The target is a VapC family toxin from a type II toxin-antitoxin system of Saprospirales, and the binder is an antibody Fv. All structures and outcomes described here are model predictions, not experimental measurements.

Target sequence: MLIDSNIIIIASKLTNIGVLNYLKKREKALCASIVSKIEVLGYHQLKQVEKEFLNNFFNAIPILQLDAVVAEKAIELRQRKPLSLADSILAATALVNNLPLFTDNIKDYAGIKGLKLISVDDALSSS

Starting design: VH: QVHLVQSGAEVKKPGASVKVSCKASGYTFTNDYMHWVRQAPGQRLEWMGWINLGSGETRYSQKFQDRVTITRDTSASTAYMELSSLRSEDTAVYYCALVRLSPFLRSMSIWGQGTMVTVSS VL: DIVMTQSPDSLAVSLGERATINCKSSQNLLRSFPEMYFLAWYQQKPGQPPKLLFYWAILRASGVPDRFSGSGSGTDFTLTISSLQAEDVAVYYCHQSFSKNQTFGGGTKVEIK

This is the structural model for those sequences.
Amino acid sequence: MLIDSNIIIIASKLTNIGVLNYLKKREKALCASIVSKIEVLGYHQLKQVEKEFLNNFFNAIPILQLDAVVAEKAIELRQRKPLSLADSILAATALVNNLPLFTDNIKDYAGIKGLKLISVDDALSSS
Amino acid sequence: QVHLVQSGAEVKKPGASVKVSCKASGYTFTNDYMHWVRQAPGQRLEWMGWINLGSGETRYSQKFQDRVTITRDTSASTAYMELSSLRSEDTAVYYCALVRLSPFLRSMSIWGQGTMVTVSS
Amino acid sequence: DIVMTQSPDSLAVSLGERATINCKSSQNLLRSFPEMYFLAWYQQKPGQPPKLLFYWAILRASGVPDRFSGSGSGTDFTLTISSLQAEDVAVYYCHQSFSKNQTFGGGTKVEIK
């Protein structure tokens, strides 16, 4: 299961313990894109405690790289639909690796053929 | 499966030092944390410090920081705790405990069997 | 340093009955990020090393039976055994990792009545 960068932030909040439990049950199947790592850890206003936690999180799961195959798929997706660079890479990573994408932003990925999406509502209803 | 095997019991005189080893089997050292915790007879658990097994970075309890040294040997998959200037109140069981790197687990999940250190004249 | 106070010091409970163990910290254990209580529970049986039961106050460690539950907030935390089994005879410790200088509670001894 490929996770969006926002899912990490959502799961870090006590009020969203259901999302955390969903991820914990699937811990061995979690992965993230290198683009998500850059977005999260590259934020210039991160506090030191946030950076330490997030760095440990990304070190604990597989980080899928932006290779030529993913890049070509991302190019194709951007030609068909107005996607941000980051969203196109994330969607392409999920498609190339045959992984569901867990995101709180389902609308941005709607209509992408073959892309399996998991929403926060989906995660909470399955618990 | 990860197992932590500690060195055998030791008897020391006051003023001596002791070095306890903790060998990890079925496991190659990564950026996980090895903690050291002691327990005097009939008393509570007492945290001594940790080492990051990958980087070698250490953090020590304020109580022990001037007498404890925690090290590791990556090639031997072994961590060490050395306590100097021993006193009779240092008589305790000394445990190593591993915090494996996980997105969710932040607590000591794997423990060694313990090493009894007796300090007596 | 954060002082961890457990109550009771000892507890005798009949088989199949409920055991309740309390832990109070001298300050709030809630971090801003992750927004979780940095409290753990350990079980220690006679002659054995401690075993992790719960972390972040409410998250169950792998292999811990469903009869155990962790709860609480702020400075007040509870470990509950819903139906005491013979193998649950142990000393139970709470532990905080909120501060750089980590500390344990005094322990609660659970026995069969």
């Amino acid at each position: 299961m490929l996770i969006d960068s926002n899912i990490i932030i959502i799961a870090s909040k006590l009020t969203n313990i259901g999302v955390l439990n969903y991820l914990k049950k699937r811990e061995k199947a979690l992965c993230a894109s290198i683009v998500s790592k850059i977005e999260v850890l590259g934020y210039h206003q991160l506090k030191q405690v946030e950076k330490e936690f997030l760095n440990n999180f990304f070190n604990a799961i597989p980080i899928l790289q932006l290779d030529a195959v993913v890049a070509e798929k991302a190019i194709e997706l951007r030609q068909r639909k107005p996607l941000s660079l980051a969203d196109s890479i994330l969607a392409a990573t999920a498609l190339v690796n045959n992984l569901p994408l867990f995101t709180d932003n389902i609308k941005d990925y709607a209509g992408i053929k073959g892309l399996k999406l998991i929403s926060v509502d989906d995660a909470l209803s399955s618990s | 499966q990860v197992h932590l095997v500690q060195s055998g019991a030791e008897v020391k005189k006051p003023g001596a030092s002791v070095k306890v080893s903790c060998k990890a089997s079925g496991y190659t050292f990564t950026n996980d944390y090895m903690h050291w915790v002691r327990q005097a007879p009939g008393q509570r658990l007492e945290w001594m410090g940790w080492i990051n097994l990958g980087s070698g970075e250490t953090r020590y309890s304020q109580k022990f920081q001037d007498r404890v040294t925690i090290t590791r040997d990556t090639s031997a998959s072994t961590a060490y705790m050395e306590l100097s200037s021993l006193r009779s109140e240092d008589t305790a069981v000394y445990y190593c405990a591993l915090v494996r790197l996980s997105p969710f687990l932040r607590s000591m999940s794997i423990w060694g069997q313990g090493t009894m250190v007796t300090v007596s004249s | 340093d954060i002082v961890m106070t457990q109550s009771p010091d000892s507890l005798a409970v009949s088989l199949g009955e409920r055991a309740t163990i309390n832990c109070k910290s001298s300050q709030n254990l809630l971090r801003s990020f992750p927004e979780m209580y940095f409290l753990a529970w350990y079980q220690q049986k006679p002659g054995q090393p401690p075993k992790l039961l719960f972390y972040w106050a409410i998250l169950r460690a792998s292999g811990v039976p469903d009869r155990f539950s962790g709860s609480g907030s702020g400075t007040d935390f509870t470990l509950t055994i819903s139906s005491l089994q013979a193998e649950d005879v142990a000393v139970y410790y709470c532990h905080q990792s909120f501060s750089k200088n980590q500390t344990f509670g005094g322990g609660t001894k659970v026995e069969i009545k």

Residues are numbered sequentially along each chain, without an antibody numbering scheme. The site is largely helical: target I9, L14, I17, L20, L23, F53, L54 and F57 offer hydrophobic surface, alongside polar K13, K24, E27, E50, E52 and N56. The starting design meets it mainly through CDR-H3, CDR-L1 and CDR-L2. Each round modifies the reference, the best design so far, which is the starting design until another displaces it.

In round 1, predicted affinity for heavy-chain R106N with light-chain R31L/L59F goes down. In CDR-H3, N106 gives up the arginine's packing on target F53. Light-chain L31 gains target V49 and E50, and F59 adds target I17 to its L20 contact, but neighboring W56 and I58 lose those same L20 and I17 partners. The bulkier ring may merely displace existing packing, although no single replacement can be blamed.

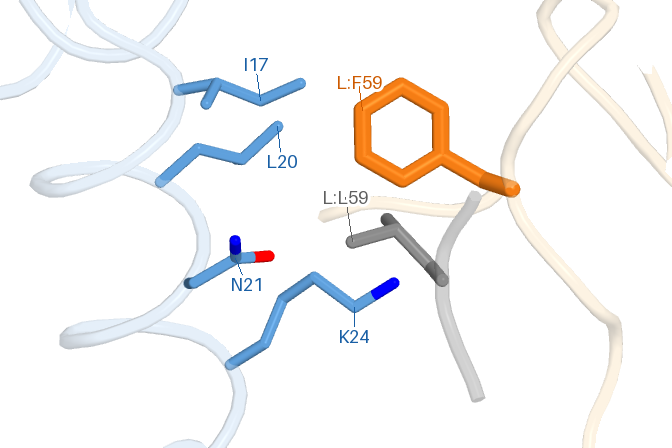
Light-chain L59F near target I17, L20, N21 and K24, with the old side chain gray, the new one orange and target residues blue. These views use one predicted model apiece and draw its polar contacts as dashes; the text counts only contacts that most of the models share.

In round 2, the heavy-chain Y33K/R100E/R106Q variant outperforms the reference in predicted binding and replaces it. In CDR-H1, K33 brings a positive charge just within reach of target E52, where tyrosine made no stable contact. Position 100 stays off the target, and Q106 gives up target F53. Heavy-chain S102 gains a backbone hydrogen bond to target N56, while L101 and F104 lose some packing. Better charge matching may contribute, but the replacements are not tested separately.

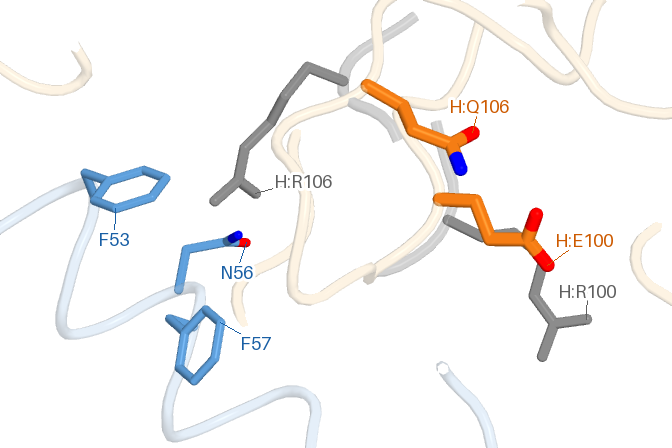
Heavy-chain R106Q and R100E with target F53, N56 and F57.

In round 3, light-chain K100T leaves computed binding about the same and is not retained. Neither lysine nor threonine at this CDR-L3 position makes a lasting contact with the target.

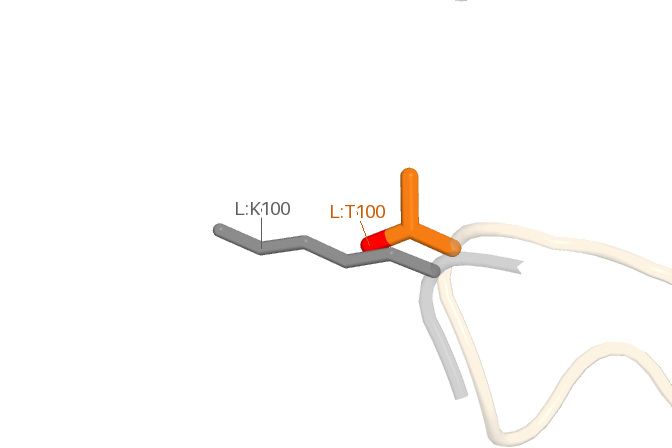
Light-chain K100T, with no target residue close enough to be drawn.

In round 4, predicted affinity for heavy-chain L101V with light-chain P34D/Y55S falls sharply. Heavy-chain V101 still packs on target A60. In CDR-L1, however, D34 abandons the proline's contacts with target S12 and F53, and the adjacent E35 loses its backbone bond to S12. Framework S55 loses the tyrosine's packing on target K24. Putting a charge where proline met an aromatic ring is a plausible cost, though not an isolated one.

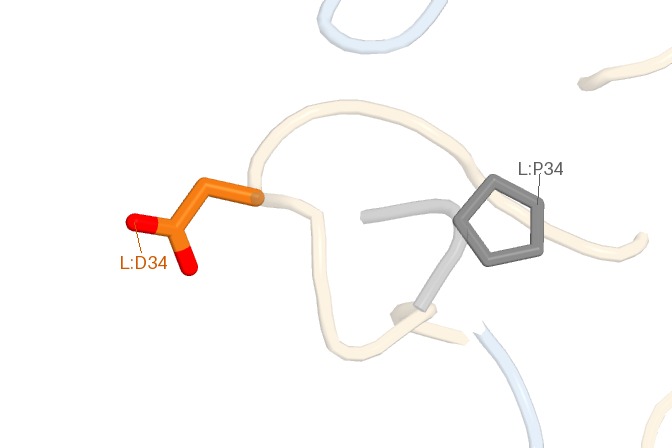
Light-chain P34D with the old binder laid onto the new pose, and no target residue close enough to be drawn.

In round 5, the light-chain M36P variant underperforms the reference in predicted binding. Proline packs on target L14 as methionine does, but neighboring E35 loses its backbone hydrogen bond with L14. Proline's restricted backbone may suit this point in CDR-L1 poorly.

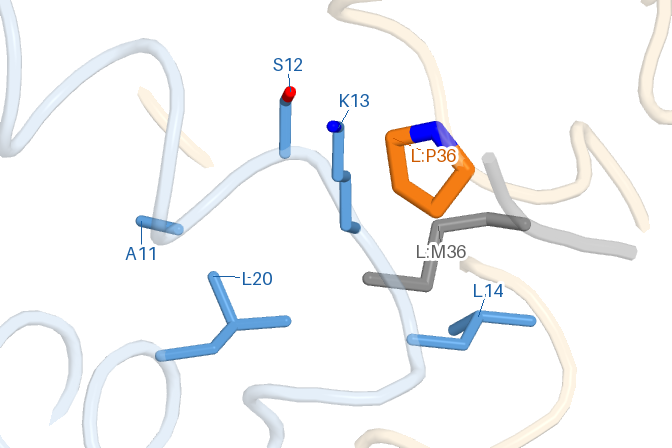
Light-chain M36P with target A11, S12, K13, L14 and L20.

In round 6, weaker binding is computed for light-chain F33K. The CDR-L1 phenylalanine packs on target I9, S12, E50, F53 and L54, whereas lysine keeps only E50, with which it forms a salt bridge. The ion pair apparently cannot compensate for leaving a mostly hydrophobic patch uncovered.

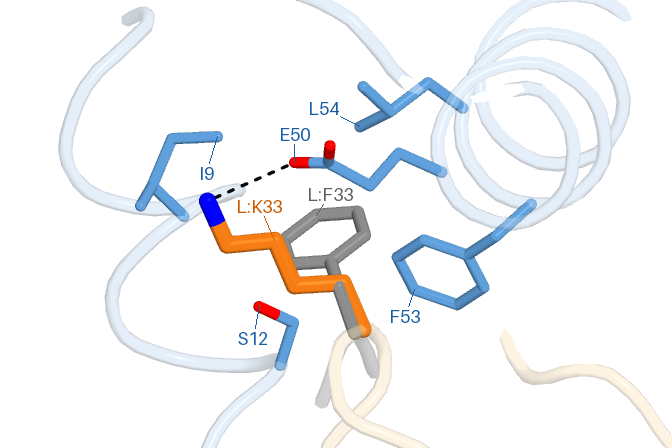
Light-chain F33K with target I9, S12, E50, F53 and L54.

In round 7, predicted affinity for light-chain F38S goes up, and this variant becomes the reference. Neither side chain holds a contact with the target, so the effect is probably indirect. Light-chain M36 moves from target L14 to I17 and L20, and heavy-chain F104 regains target L30, while light-chain E35 loses its backbone pairing with L14 and L59 leaves L20. Removing the ring may let CDR-L1 settle differently.

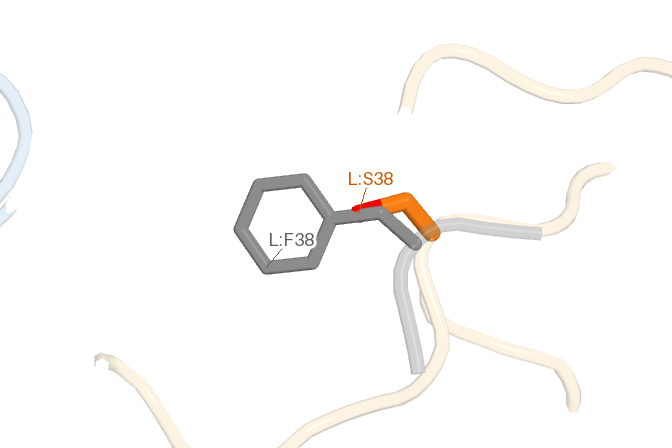
Light-chain F38S, with no target residue near enough to be drawn.

In round 8, the light-chain M36L variant surpasses the reference in predicted binding and is carried forward. Leucine keeps target L20 but lets go of I17. Light-chain L59 returns to L20, heavy-chain L101 regains target N59, and heavy-chain P103 adds a backbone hydrogen bond to target N56. A hydrophobic side chain less flexible than methionine may seat the loop more favorably.

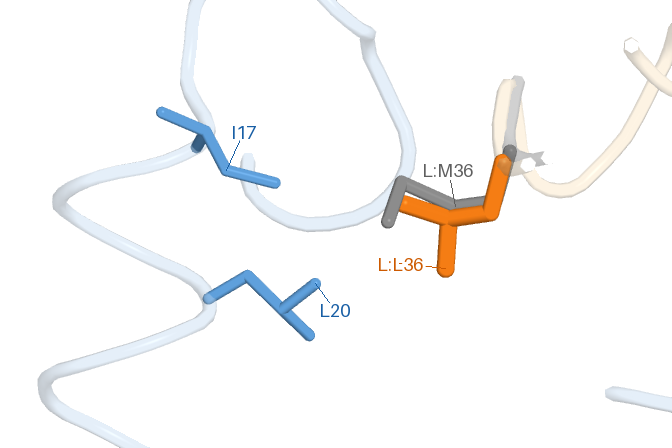
Light-chain M36L with target I17 and L20.

In round 9, much weaker binding is computed for light-chain P34Y. Tyrosine packs on target S12 and F53 just as proline does, so the local contacts do not explain the drop. Farther away, heavy-chain K33 loses the salt bridge it makes with target E52 in the reference, and P103 loses its bond to target N56. Proline may be setting a loop shape on which the wider fit depends.

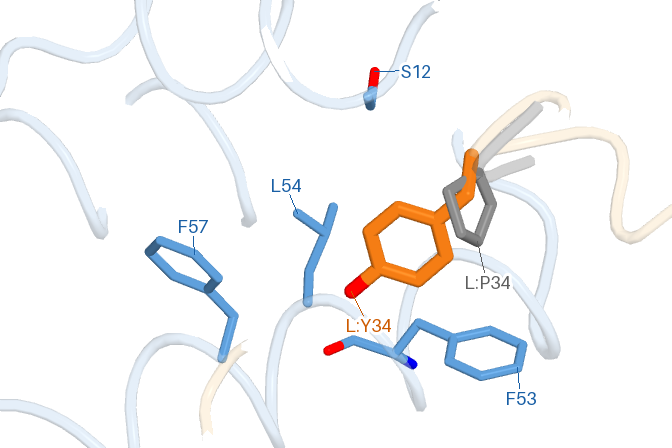
Light-chain P34Y with target S12, F53, L54 and F57.

In round 10, predicted affinity for heavy-chain P103L goes down. The CDR-H3 proline packs on target E27, F57, A60 and I61. Leucine keeps E27 and F57 but trades the others for L23, and its backbone bonds to target K24 and E27 instead of N56. Heavy-chain F104 loses target K24 and L30 while gaining F53, suggesting that the loop shifts into a less favorable position.

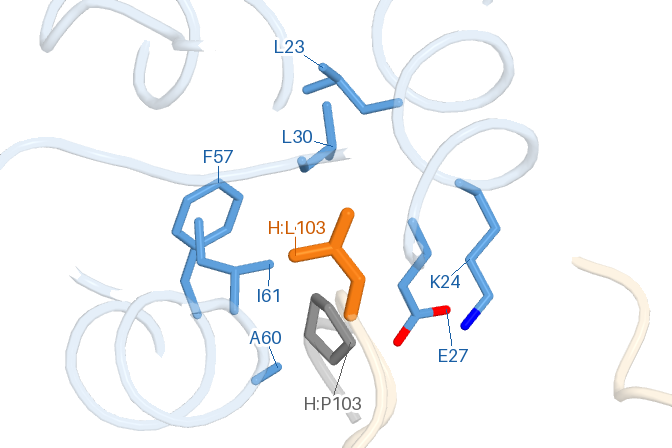
Heavy-chain P103L with target L23, K24, E27, L30, F57, A60 and I61.

In round 11, the light-chain L36G variant falls far short of the reference in predicted binding. Glycine loses target L20 and only grazes L14. Light-chain F33 also leaves target I9, and the heavy-chain links from K33 to target E52 and from P103 to target N56 disappear. Lost packing and a looser backbone probably both contribute.

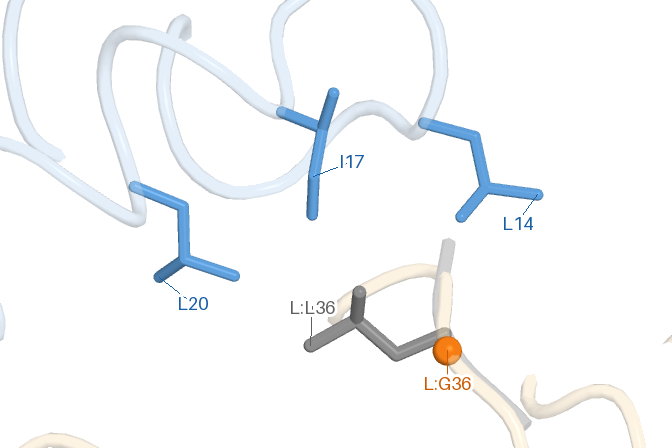
Light-chain L36G with target L14, I17 and L20.

In round 12, much weaker binding is computed for heavy-chain L101G with light-chain R31E/E35P. Heavy-chain G101 loses target N59 and scarcely reaches A60, and light-chain E31 loses a marginal contact with target V49. In the reference, light-chain E35 forms a salt bridge with target K13 and hydrogen bonds to the backbone of S12 and L14. Proline, lacking both a charge and an amide hydrogen, keeps only the packing on K13 and L14. The cost cannot be divided among the replacements.

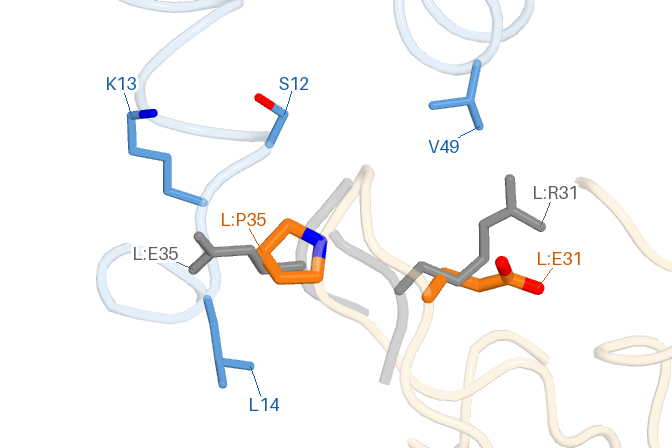
Light-chain E35P and R31E with target S12, K13, L14 and V49.

In round 13, predicted affinity for light-chain L36Y declines. Tyrosine extends beyond target L20 to S12, K13, L14 and I17, and hydrogen bonds to the backbone of A11 and K13. However, light-chain E35 loses its salt bridge with target K13, and heavy-chain P103 its bond to target N56. The larger ring appears to gain contacts at its neighbors' expense.

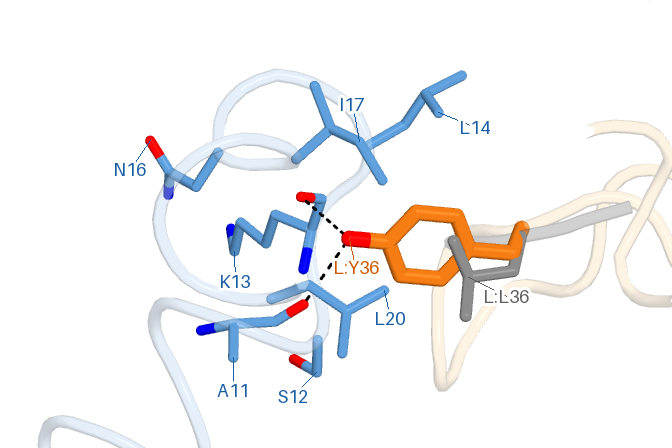
Light-chain L36Y with target A11, S12, K13, L14, N16, I17 and L20.

In round 14, heavy-chain P103R with light-chain F33W/L36M greatly underperforms the reference in predicted binding. The complex cannot be modelled reliably, so the new contacts are unknown. The replaced residues pack on target F57, F53 and L20, respectively, and disturbing these hydrophobic contacts together may be more than the interface can absorb.

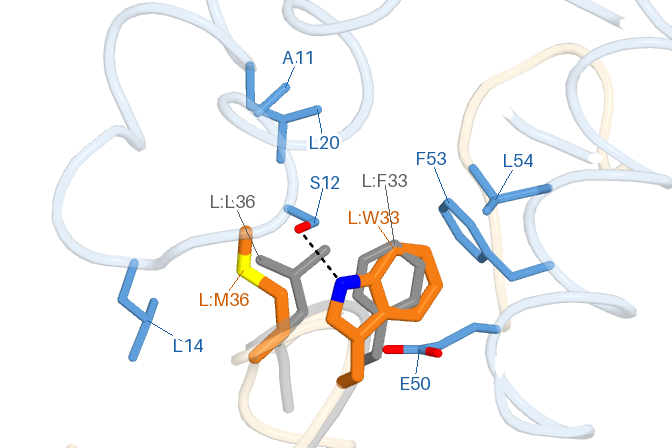
Light-chain F33W and L36M with target A11, S12, L14, L20, E50, F53 and L54.

In round 15, weaker binding is computed for light-chain E35Y. Tyrosine preserves the backbone bond with target S12 and the packing on K13, but loses the K13 salt bridge and the contacts with L14. Glutamate's carboxylate seems better suited to this lysine and the exposed backbone beside it.

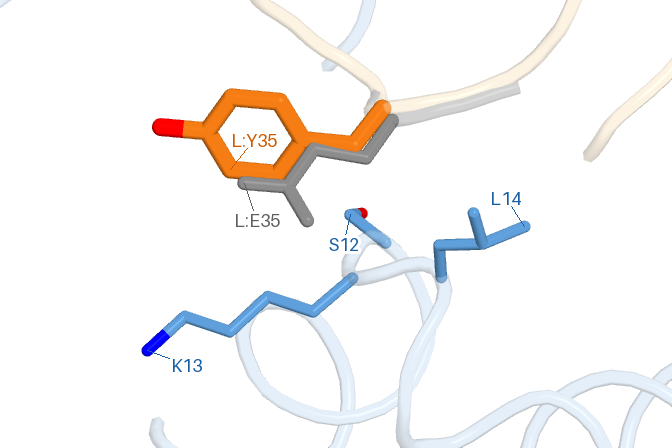
Light-chain E35Y with target S12, K13 and L14.

In round 16, predicted affinity for heavy-chain P103V drops steeply. Valine retains target E27 and F57 but loses A60 and I61, and its backbone bond moves from N56 to E27. Heavy-chain S102 also loses target N56, and F104 loses target L30. As with leucine, hydrophobicity alone does not seem to substitute for proline's shape.

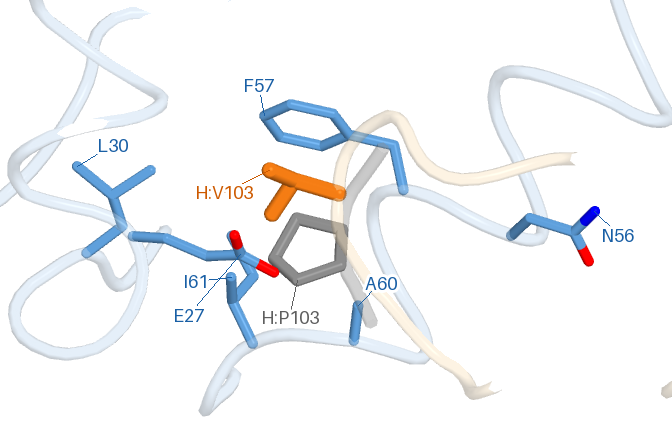
Heavy-chain P103V with target E27, L30, N56, F57, A60 and I61.

The best design overall is the round 8 variant, which carries heavy-chain Y33K/R100E/R106Q and light-chain M36L/F38S. Its interface is modelled with confidence, and its predicted binding is far better than that of the starting design.

Final design: VH: QVHLVQSGAEVKKPGASVKVSCKASGYTFTNDKMHWVRQAPGQRLEWMGWINLGSGETRYSQKFQDRVTITRDTSASTAYMELSSLRSEDTAVYYCALVELSPFLQSMSIWGQGTMVTVSS VL: DIVMTQSPDSLAVSLGERATINCKSSQNLLRSFPELYSLAWYQQKPGQPPKLLFYWAILRASGVPDRFSGSGSGTDFTLTISSLQAEDVAVYYCHQSFSKNQTFGGGTKVEIK

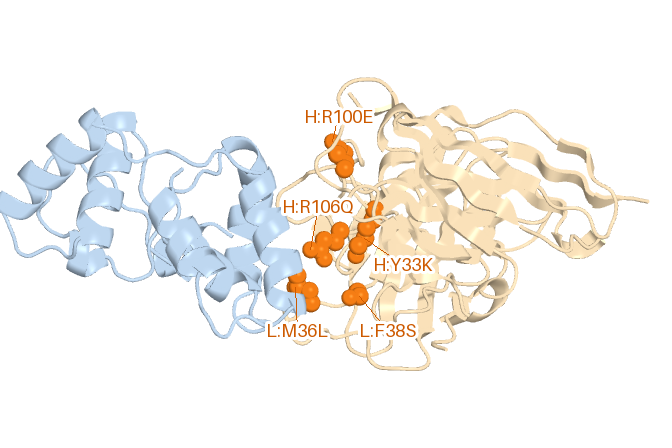
The whole final complex, with the target pale blue, the binder pale orange and side chains that differ from the start shown as orange spheres.

Against this target, the predictions favor hydrophobic side chains on well-shaped loops, flanked by matching charges. In CDR-H3, heavy-chain P103 fits against target F57, A60 and I61 and, with S102, bonds to N56 through the backbone. Heavy-chain F104, which is never varied, covers target L20, L23, K24, L30 and F57. In CDR-L1, the preferred residues are an aromatic F33 on target I9, F53 and L54, a proline at 34, an acidic E35 at target K13 and the adjoining backbone, a medium-sized aliphatic L36 on target L20, and a small serine away from the interface at 38. Heavy-chain K33 pairs with target E52, although its own contribution is not isolated.

The predictions disfavor replacing heavy-chain P103 or light-chain P34, putting lysine at light-chain 33, removing the acid at light-chain 35, and using glycine, proline or tyrosine at light-chain 36. Extra contacts at one position do not assure better predicted binding when those around it are disturbed.